Redesigning a minibinder against a thioredoxin

The target was a thiol-disulfide isomerase/thioredoxin.

Target sequence: MNRRLWIFGGAGAAAALAGLAWRQAGEQPAAATAPAAAASAPGAKPGPRGEPAPDSLWQTRLPQPGGGELVMQSLRGQLLLINFWATWCVPCVKEMPELDQFQREHAARGWHVVGLALDNAKAVREFLARAPVSYAIGLAGFEGTDLARQLGNDKGGLPFTVVVNRQGEIVKRRLGQTHLAELTAWAAEF

Starting binder sequence: SSEEEFDRLLASMSSEEINALFAIVFLALKQLERKGEKLSEEEIRKTRRVIERYREANGEEEADRKDVERSVEAMERLLEKFINQ

The two are predicted to dock like this:
Amino acid sequence: MNRRLWIFGGAGAAAALAGLAWRQAGEQPAAATAPAAAASAPGAKPGPRGEPAPDSLWQTRLPQPGGGELVMQSLRGQLLLINFWATWCVPCVKEMPELDQFQREHAARGWHVVGLALDNAKAVREFLARAPVSYAIGLAGFEGTDLARQLGNDKGGLPFTVVVNRQGEIVKRRLGQTHLAELTAWAAEF
Amino acid sequence: SSEEEFDRLLASMSSEEINALFAIVFLALKQLERKGEKLSEEEIRKTRRVIERYREANGEEEADRKDVERSVEAMERLLEKFINQ
């Protein structure tokens, strides 16, 4: 944890790199557009209805850190919480224990959490060895940013979370860190 | 020079730090591309130095070599969009 904060928030080591990162995102590449997420949260109940997820989601097949393959088509029909993250993303890693708890508490109701890592395989394996989660992880690599954009991550920040209902429709999008109370409130809408 | 300072910074960074830097640069370039912005020659050269250092930091394990080259290729393709504008 301390090294992640040092890399992303530290003025000393990151100063030489600020030219690219500051031009792009200001302080963090995971900076969020709050308006879309905020607009869907207050006073609206998104319910089970939304827009169909793109076919590219269901056609996605990714290696898993422990071996084998994550096949998104096989998850069609479940309540999906799809989380785009990276090992260097401080708010991403802060929310992972709460995503793990959400998975454990809501699996019996049909929820399936899927973490799509926008990172190299070695970094993901080393991170998960120190901070394991029980939910499914797919190694999406850096090109996985294209899938996140197709799911509505127009700003390109992390973490990015999408909820897909049993009909394969996107019903929520969240750019930025989530918390368990918020996730539980989302699940209560189903 | 600014580039010599950058090279010293890269040389001092751990593999975890280089991996984070590579990812941050990749995301930054994706956003600059989307906005139609250009890179300076210095930024292009620094990006190439990051790619080289990334290969060095991650290149020892055979099991990881294909994934490392895939990551490098993705960054190189992205960088080429700025060079060929």
């Amino acid at each position: 944890m301390n090294r992640r904060l040092w890399i992303f928030g530290g003025a000393g080591a990151a100063a030489a790199l600020a030219g690219l990162a500051w031009r792009q995102a200001g302080e963090q590449p995971a900076a969020a557009t709050a308006p879309a997420a905020a607009a869907s949260a207050p006073g609206a109940k998104p319910g089970p209805r939304g827009e169909p997820a793109p076919d590219s989601l269901w056609q996605t097949r990714l290696p898993q850190p422990g071996g084998g393959e994550l096949v998104m088509q096989s998850l069609r029909g479940q309540l999906l919480l799809i989380n785009f993250w990276a090992t260097w993303c401080v708010p991403c890693v802060k929310e992972m224990p709460e995503l793990d708890q959400f998975q454990r508490e809501h699996a019996a109701r049909g929820w399936h959490v899927v973490g799509l890592a926008l990172d190299n395989a070695k970094a993901v394996r080393e991170f998960l060895a120190r901070a394991p989660v029980s939910y499914a992880i797919g190694l999406a690599g850096f090109e996985g940013t294209d899938l996140a954009r197709q799911l509505g991550n127009d700003k390109g920040g992390l973490p990015f979370t999408v909820v897909v209902n049993r009909q394969g429709e996107i019903v929520k999008r969240r750019l930025g860190q989530t918390h368990l109370a918020e996730l539980t409130a989302w699940a209560a809408e189903f | 020079s600014s580039e010599e300072e950058f090279d010293r910074l890269l040389a001092s960074m751990s593999s975890e730090e280089i991996n984070a830097l590579f990812a941050i640069v990749f995301l930054a370039l994706k956003q600059l591309e989307r906005k139609g912005e250009k890179l300076s020659e210095e930024e292009i050269r620094k990006t190439r130095r990051v790619i080289e250092r990334y290969r060095e930091a991650n290149g020892e394990e055979e099991a990881d070599r294909k994934d490392v080259e895939r990551s490098v290729e993705a960054m190189e393709r992205l960088l080429e969009k700025f060079i060929n504008q």

Every structure and outcome described here was computed, not measured.

In the first trial, binder Arg34 was changed to Phe and Thr47 to Val. Arg34, in helix 2, had hydrogen-bonded to the backbone of target Asp154 and rested against the like-charged target Arg149; Thr47 had no lasting contact. The calculation disfavored the pair. Phe34 only grazed Asp154, Val47 met target Phe8, and binder Glu16 lost its salt bridge to target Arg130. The lost polar contacts may have mattered, but neither change could be blamed alone.

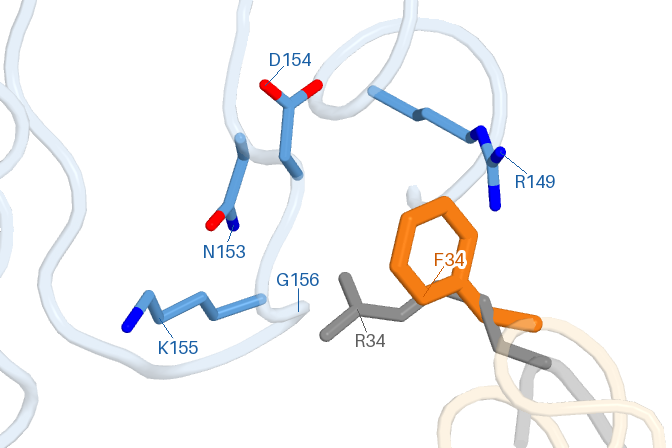
Arg34 (gray) to Phe (orange) is shown with target Arg149, Asp154 and Lys155 (blue). Dashes in these pictures mark polar contacts in a single prediction; only those that persist from model to model count as bonds in the text.

The second trial changed Ile24 to Ala and Arg34 to Lys. Ile24, also in helix 2, had lain against target Ile7 and Trp88. Predicted stability was essentially unchanged, so the starting design remained the running best. Ala24 made only glancing contacts, while Lys34 formed a salt bridge with target Glu143. Gains and losses across the shifted interface may have cancelled.

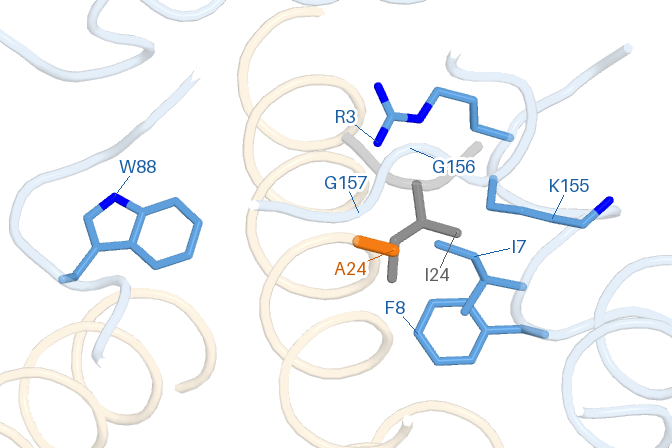
Ile24 to Ala is shown with target Ile7, Trp88 and Lys155.

Leu32, a helix 2 residue without a steady partner, became Asp in the third trial. The calculation had no preference, and Leu was retained. The binder adopted a different pose in which Asp32 paired with target Arg4, so a new salt bridge did not by itself signal improvement.

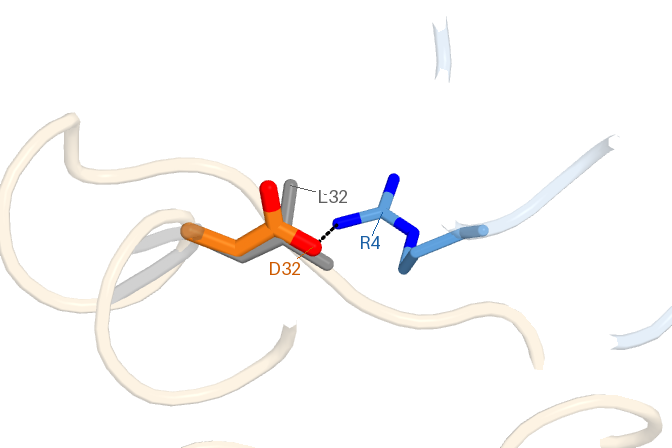
Leu32 to Asp is shown with target Arg4, the old binder overlaid on the new pose.

The fourth trial combined Val25 to Thr in helix 2 with Glu43 to Gln in helix 3. Neither old residue had touched the target consistently. The pair was predicted to stabilize the complex and entered the running best. The pose shifted, but Thr25 merely brushed target Leu17 and Gln43 found no regular partner, leaving the gain unexplained by the contacts.

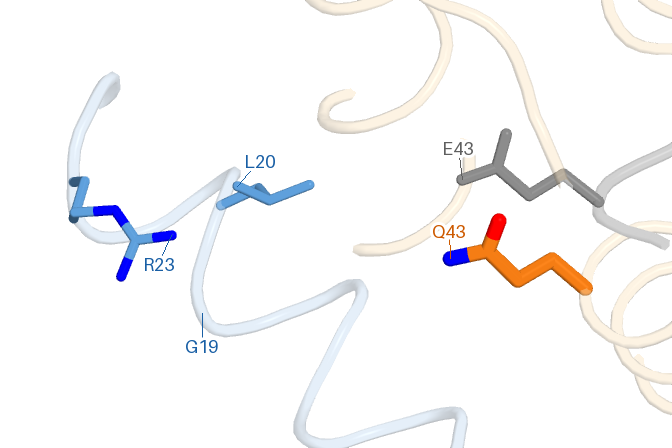
Glu43 to Gln is shown with target Gly19, Leu20 and Arg23.

In the fifth trial, Ala28 was changed to Phe and Asn58 to Ala. Ala28 had sat against target Ala21, and Asn58 had skimmed target Asn120 and Lys122. Together the changes were predicted to destabilize the complex and were dropped. Neither new residue held a contact, although binder Asn19 hydrogen-bonded to target Asp119 and Asn120. The ring may have been too bulky, or the lost amide useful.

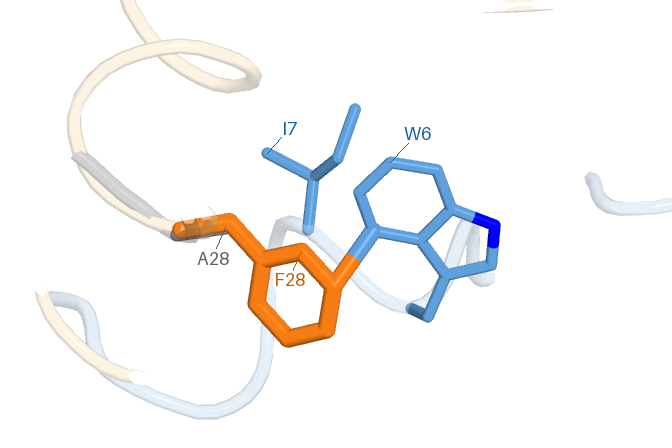
Ala28 to Phe is shown in overlay with target Trp6 and Ile7.

The sixth trial changed Asp67 to Leu. From helix 4, Asp67 had packed against target Ala121 and hydrogen-bonded to its backbone. The calculation strongly disfavored the change. Leu67 lay against target Val90 and Val93 instead, and binder Phe22 and Ala23 both lost contact with target Phe142. A leucine side chain cannot accept a hydrogen bond, so the change probably removed an anchor that positioned the binder.

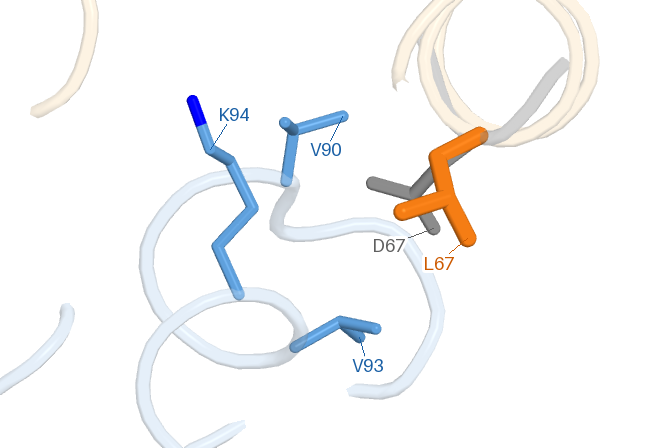
Asp67 to Leu is shown in overlay with target Val90, Val93 and Lys94.

The seventh trial paired Thr25 to Ile with Asp67 to Tyr, replacing the residues that had brushed target Leu17 and bonded to target Ala121. A large destabilization was predicted, and both were discarded. Ile25 had no steady contact, while Tyr67 touched Ala121 without the backbone hydrogen bond. Ile25 may have contributed, but loss of that bond was common to both replacements of Asp67.

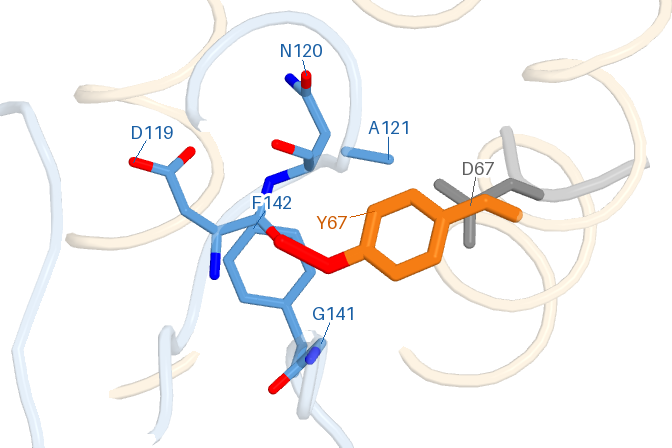
Asp67 to Tyr is shown in overlay with target Asn120, Ala121 and Phe142.

Ser71, which lay against target Phe142 one helical turn beyond binder Asp67, became Gln in the eighth trial. This change was favored by the calculation and carried forward. Gln71 packed against target Asn120 and Phe142 and hydrogen-bonded to the Phe142 backbone, while binder Asn58 gained a hydrogen bond to Asn120. The longer side chain apparently reached a polar group that serine could not.

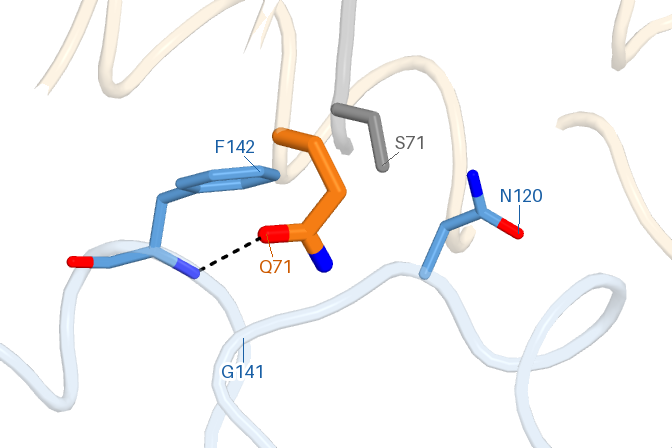
Ser71 to Gln is shown with target Asn120, Gly141 and Phe142.

The ninth trial changed Glu17 to Trp at a helix 2 position with no regular target partner. Predicted stability stayed about level, and the change was set aside. Trp17 also found no partner, which suggested that its large ring added little. Contacts gained elsewhere, with target Phe8 and Leu17, brought no evident benefit.

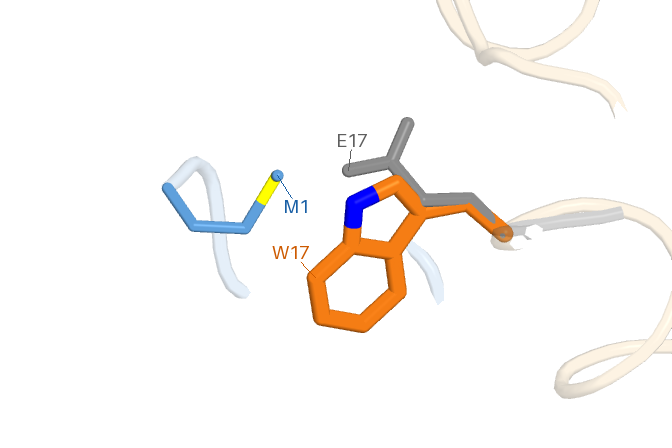
Glu17 to Trp is shown in overlay with target Met1.

In the tenth trial, Asp64 was changed to Tyr. This helix 4 residue had rested on target Lys122 and formed a salt bridge with target Arg125. The change was predicted to destabilize the complex and was rejected. Tyr64 packed against target Ala121, Lys122 and Arg125, but broader contact by a neutral ring seemingly could not replace a negative charge beside two basic residues.

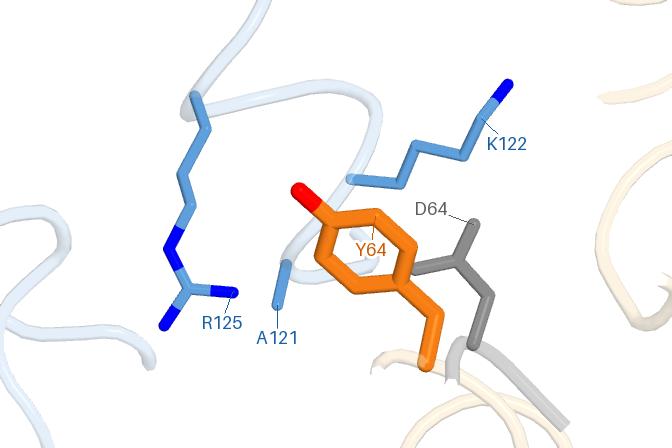
Asp64 to Tyr is shown with target Ala121, Lys122 and Arg125.

The eleventh trial repeated Leu32 to Asp, now in a running best where Leu32 leaned on target Arg23. The calculation was again indifferent, and Leu stayed. Asp32 only skirted target Trp22 and Arg23. Its partners differed between the two trials, suggesting that this position had no fixed role.

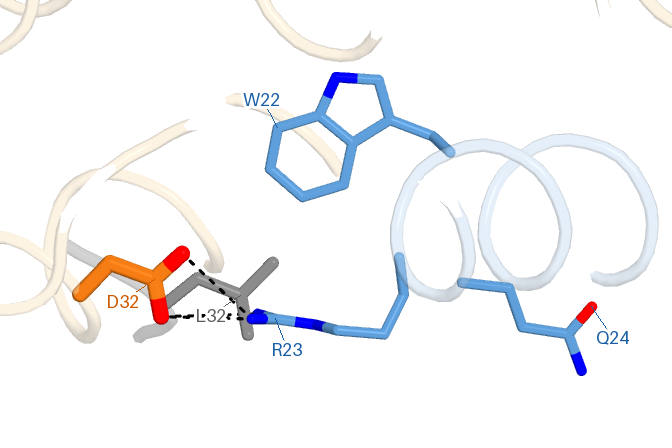
Leu32 to Asp is shown with target Trp22, Arg23 and Gln24.

The twelfth trial changed Lys46 to Leu and Ala57 to Leu, both in helix 3. Lys46 had lacked a steady contact, and Ala57 had just reached target Lys122. The pair was neither favored nor disfavored and was not kept. Leu46 grazed target Leu17 and Leu57 grazed Lys122, so probably neither buried much nonpolar surface.

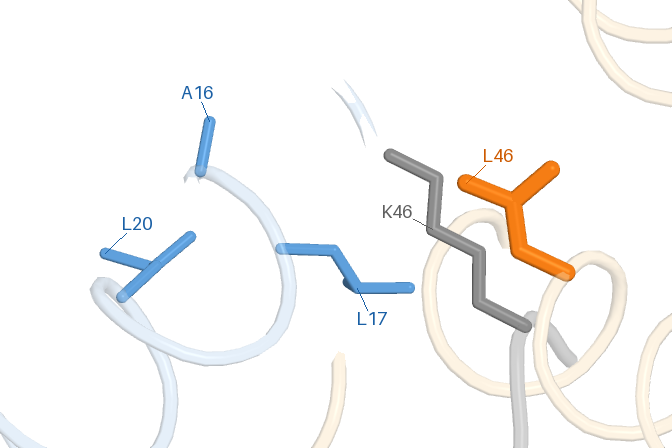
Lys46 to Leu is shown with target Ala16, Leu17 and Leu20.

Gln31 in helix 2, which hydrogen-bonded to the backbone of target Lys155, became Ala in the thirteenth trial. The complex was predicted to be about as stable as before, and the running best stood. Ala31 lightly touched target Ala25, and binder Arg34 also lost its bond to target Asp154. The hydrogen bonds to this target loop therefore appeared dispensable.

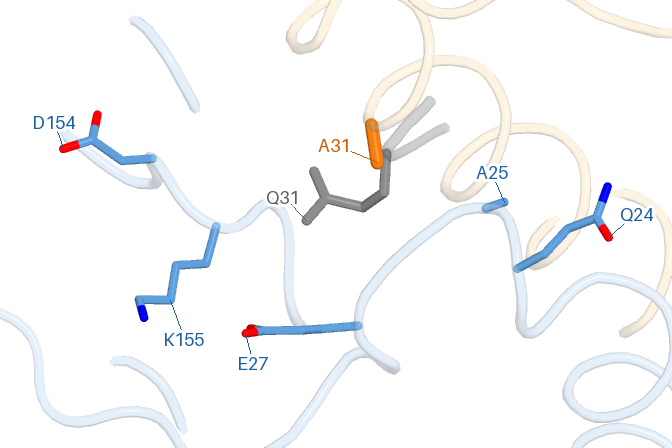
Gln31 to Ala is shown with target Ala25, Asp154 and Lys155.

The fourteenth trial changed Ala23 to Gly, removing a helix 2 methyl group that had pressed against target Trp88 and Phe142. The calculation favored the change, which joined the running best. Gly23 made only faint contact with the two rings, but binder Leu27 gained packing against target Leu158. Although glycine usually weakens a helix, the space it freed may have let this one settle better on the target.

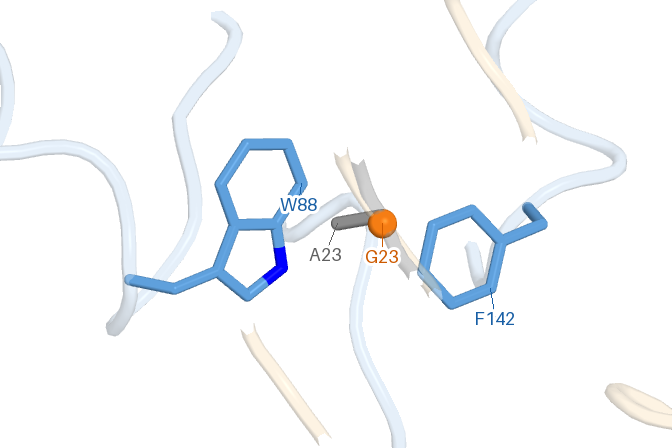
Ala23 to Gly is shown with target Trp88 and Phe142.

In the fifteenth trial, Glu60, a loop residue with no lasting target contact, was changed to Ala. No appreciable effect on the complex was predicted, and Glu remained. Ala60 was equally unengaged, as suited a position outside the interface.

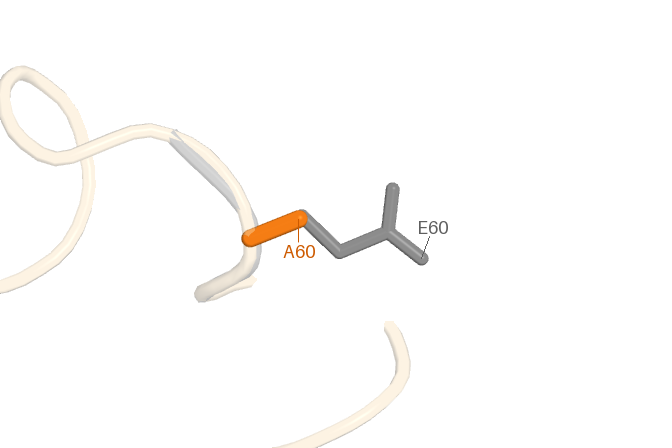
Glu60 to Ala is shown in overlay, with no target residue near enough to draw.

The sixteenth trial changed Gln43, which had no steady partner, to Thr. The calculation rated the two about equally, so Gln was kept. Thr43 found no partner either, and exchanging one neutral polar group for another presumably made little difference to the target.

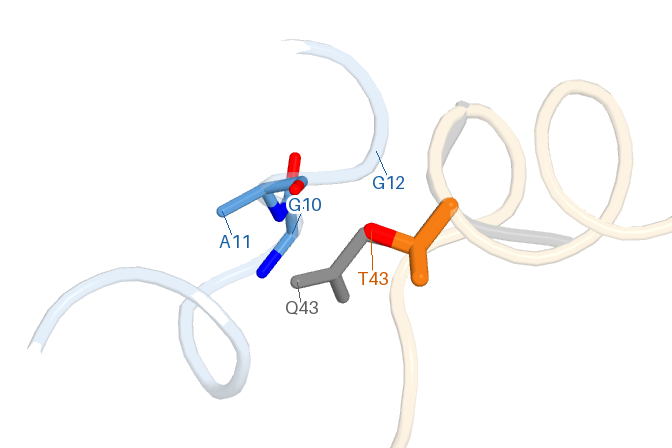
Gln43 to Thr is shown in overlay with target Gly10, Ala11 and Gly12.

Arg34, still beside target Arg149 and bonded to the backbone of target Asp154, became Trp in the seventeenth trial. Predicted stability hardly moved, and the change was not adopted. Trp34 spread across target Arg149, Asp154, Lys155 and Gly156. Added packing and relief of charge repulsion may have offset the lost hydrogen bond.

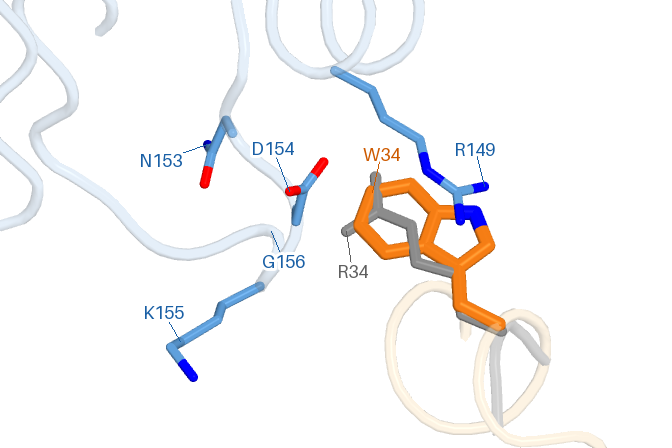
Arg34 to Trp is shown in overlay with target Arg149, Asp154, Lys155 and Gly156.

The best design overall carried Ala23 to Gly, Val25 to Thr, Glu43 to Gln and Ser71 to Gln. The calculation strongly favored it over the starting design and modelled its interface with confidence.

Final binder sequence: SSEEEFDRLLASMSSEEINALFGITFLALKQLERKGEKLSEEQIRKTRRVIERYREANGEEEADRKDVERQVEAMERLLEKFINQ

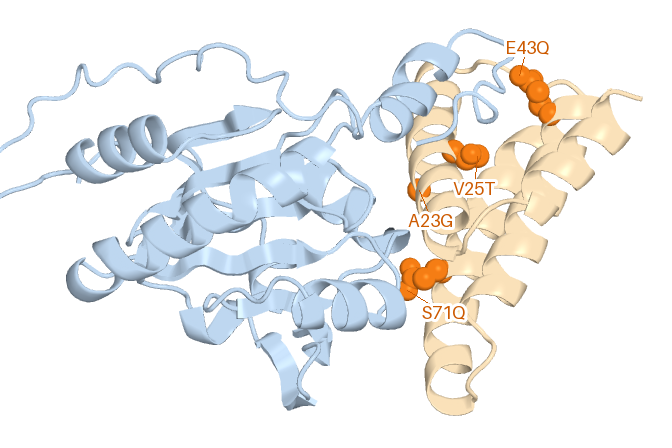
The final complex is shown with the target in pale blue, the binder in pale orange and the changed side chains as orange spheres.

The predictions favored a binder that covered the target's aromatic patch with a nonpolar face of helix 2. Binder Ala20, Ile24 and Leu27 lay on target Trp88, binder Phe22 and Phe26 lay on target Phe142, and Gly was preferred to Ala at position 23, next to both rings. Polar contacts surrounded this patch: binder Tyr54 and Asn58 hydrogen-bonded to target Asn120, and binder Lys30 and Arg77 paired with target Asp146 and Glu143, although none of these four was tested alone.

On helix 4, the predictions favored Asp64 facing target Arg125, Asp67 bonding to the backbone of target Ala121, and Gln71 reaching the backbone of target Phe142. They argued against trading either aspartate for a bulky neutral residue, especially at position 67. Binder positions 31, 32 and 34 tolerated some substitution, while large nonpolar side chains added at the margins of the interface brought no predicted gain.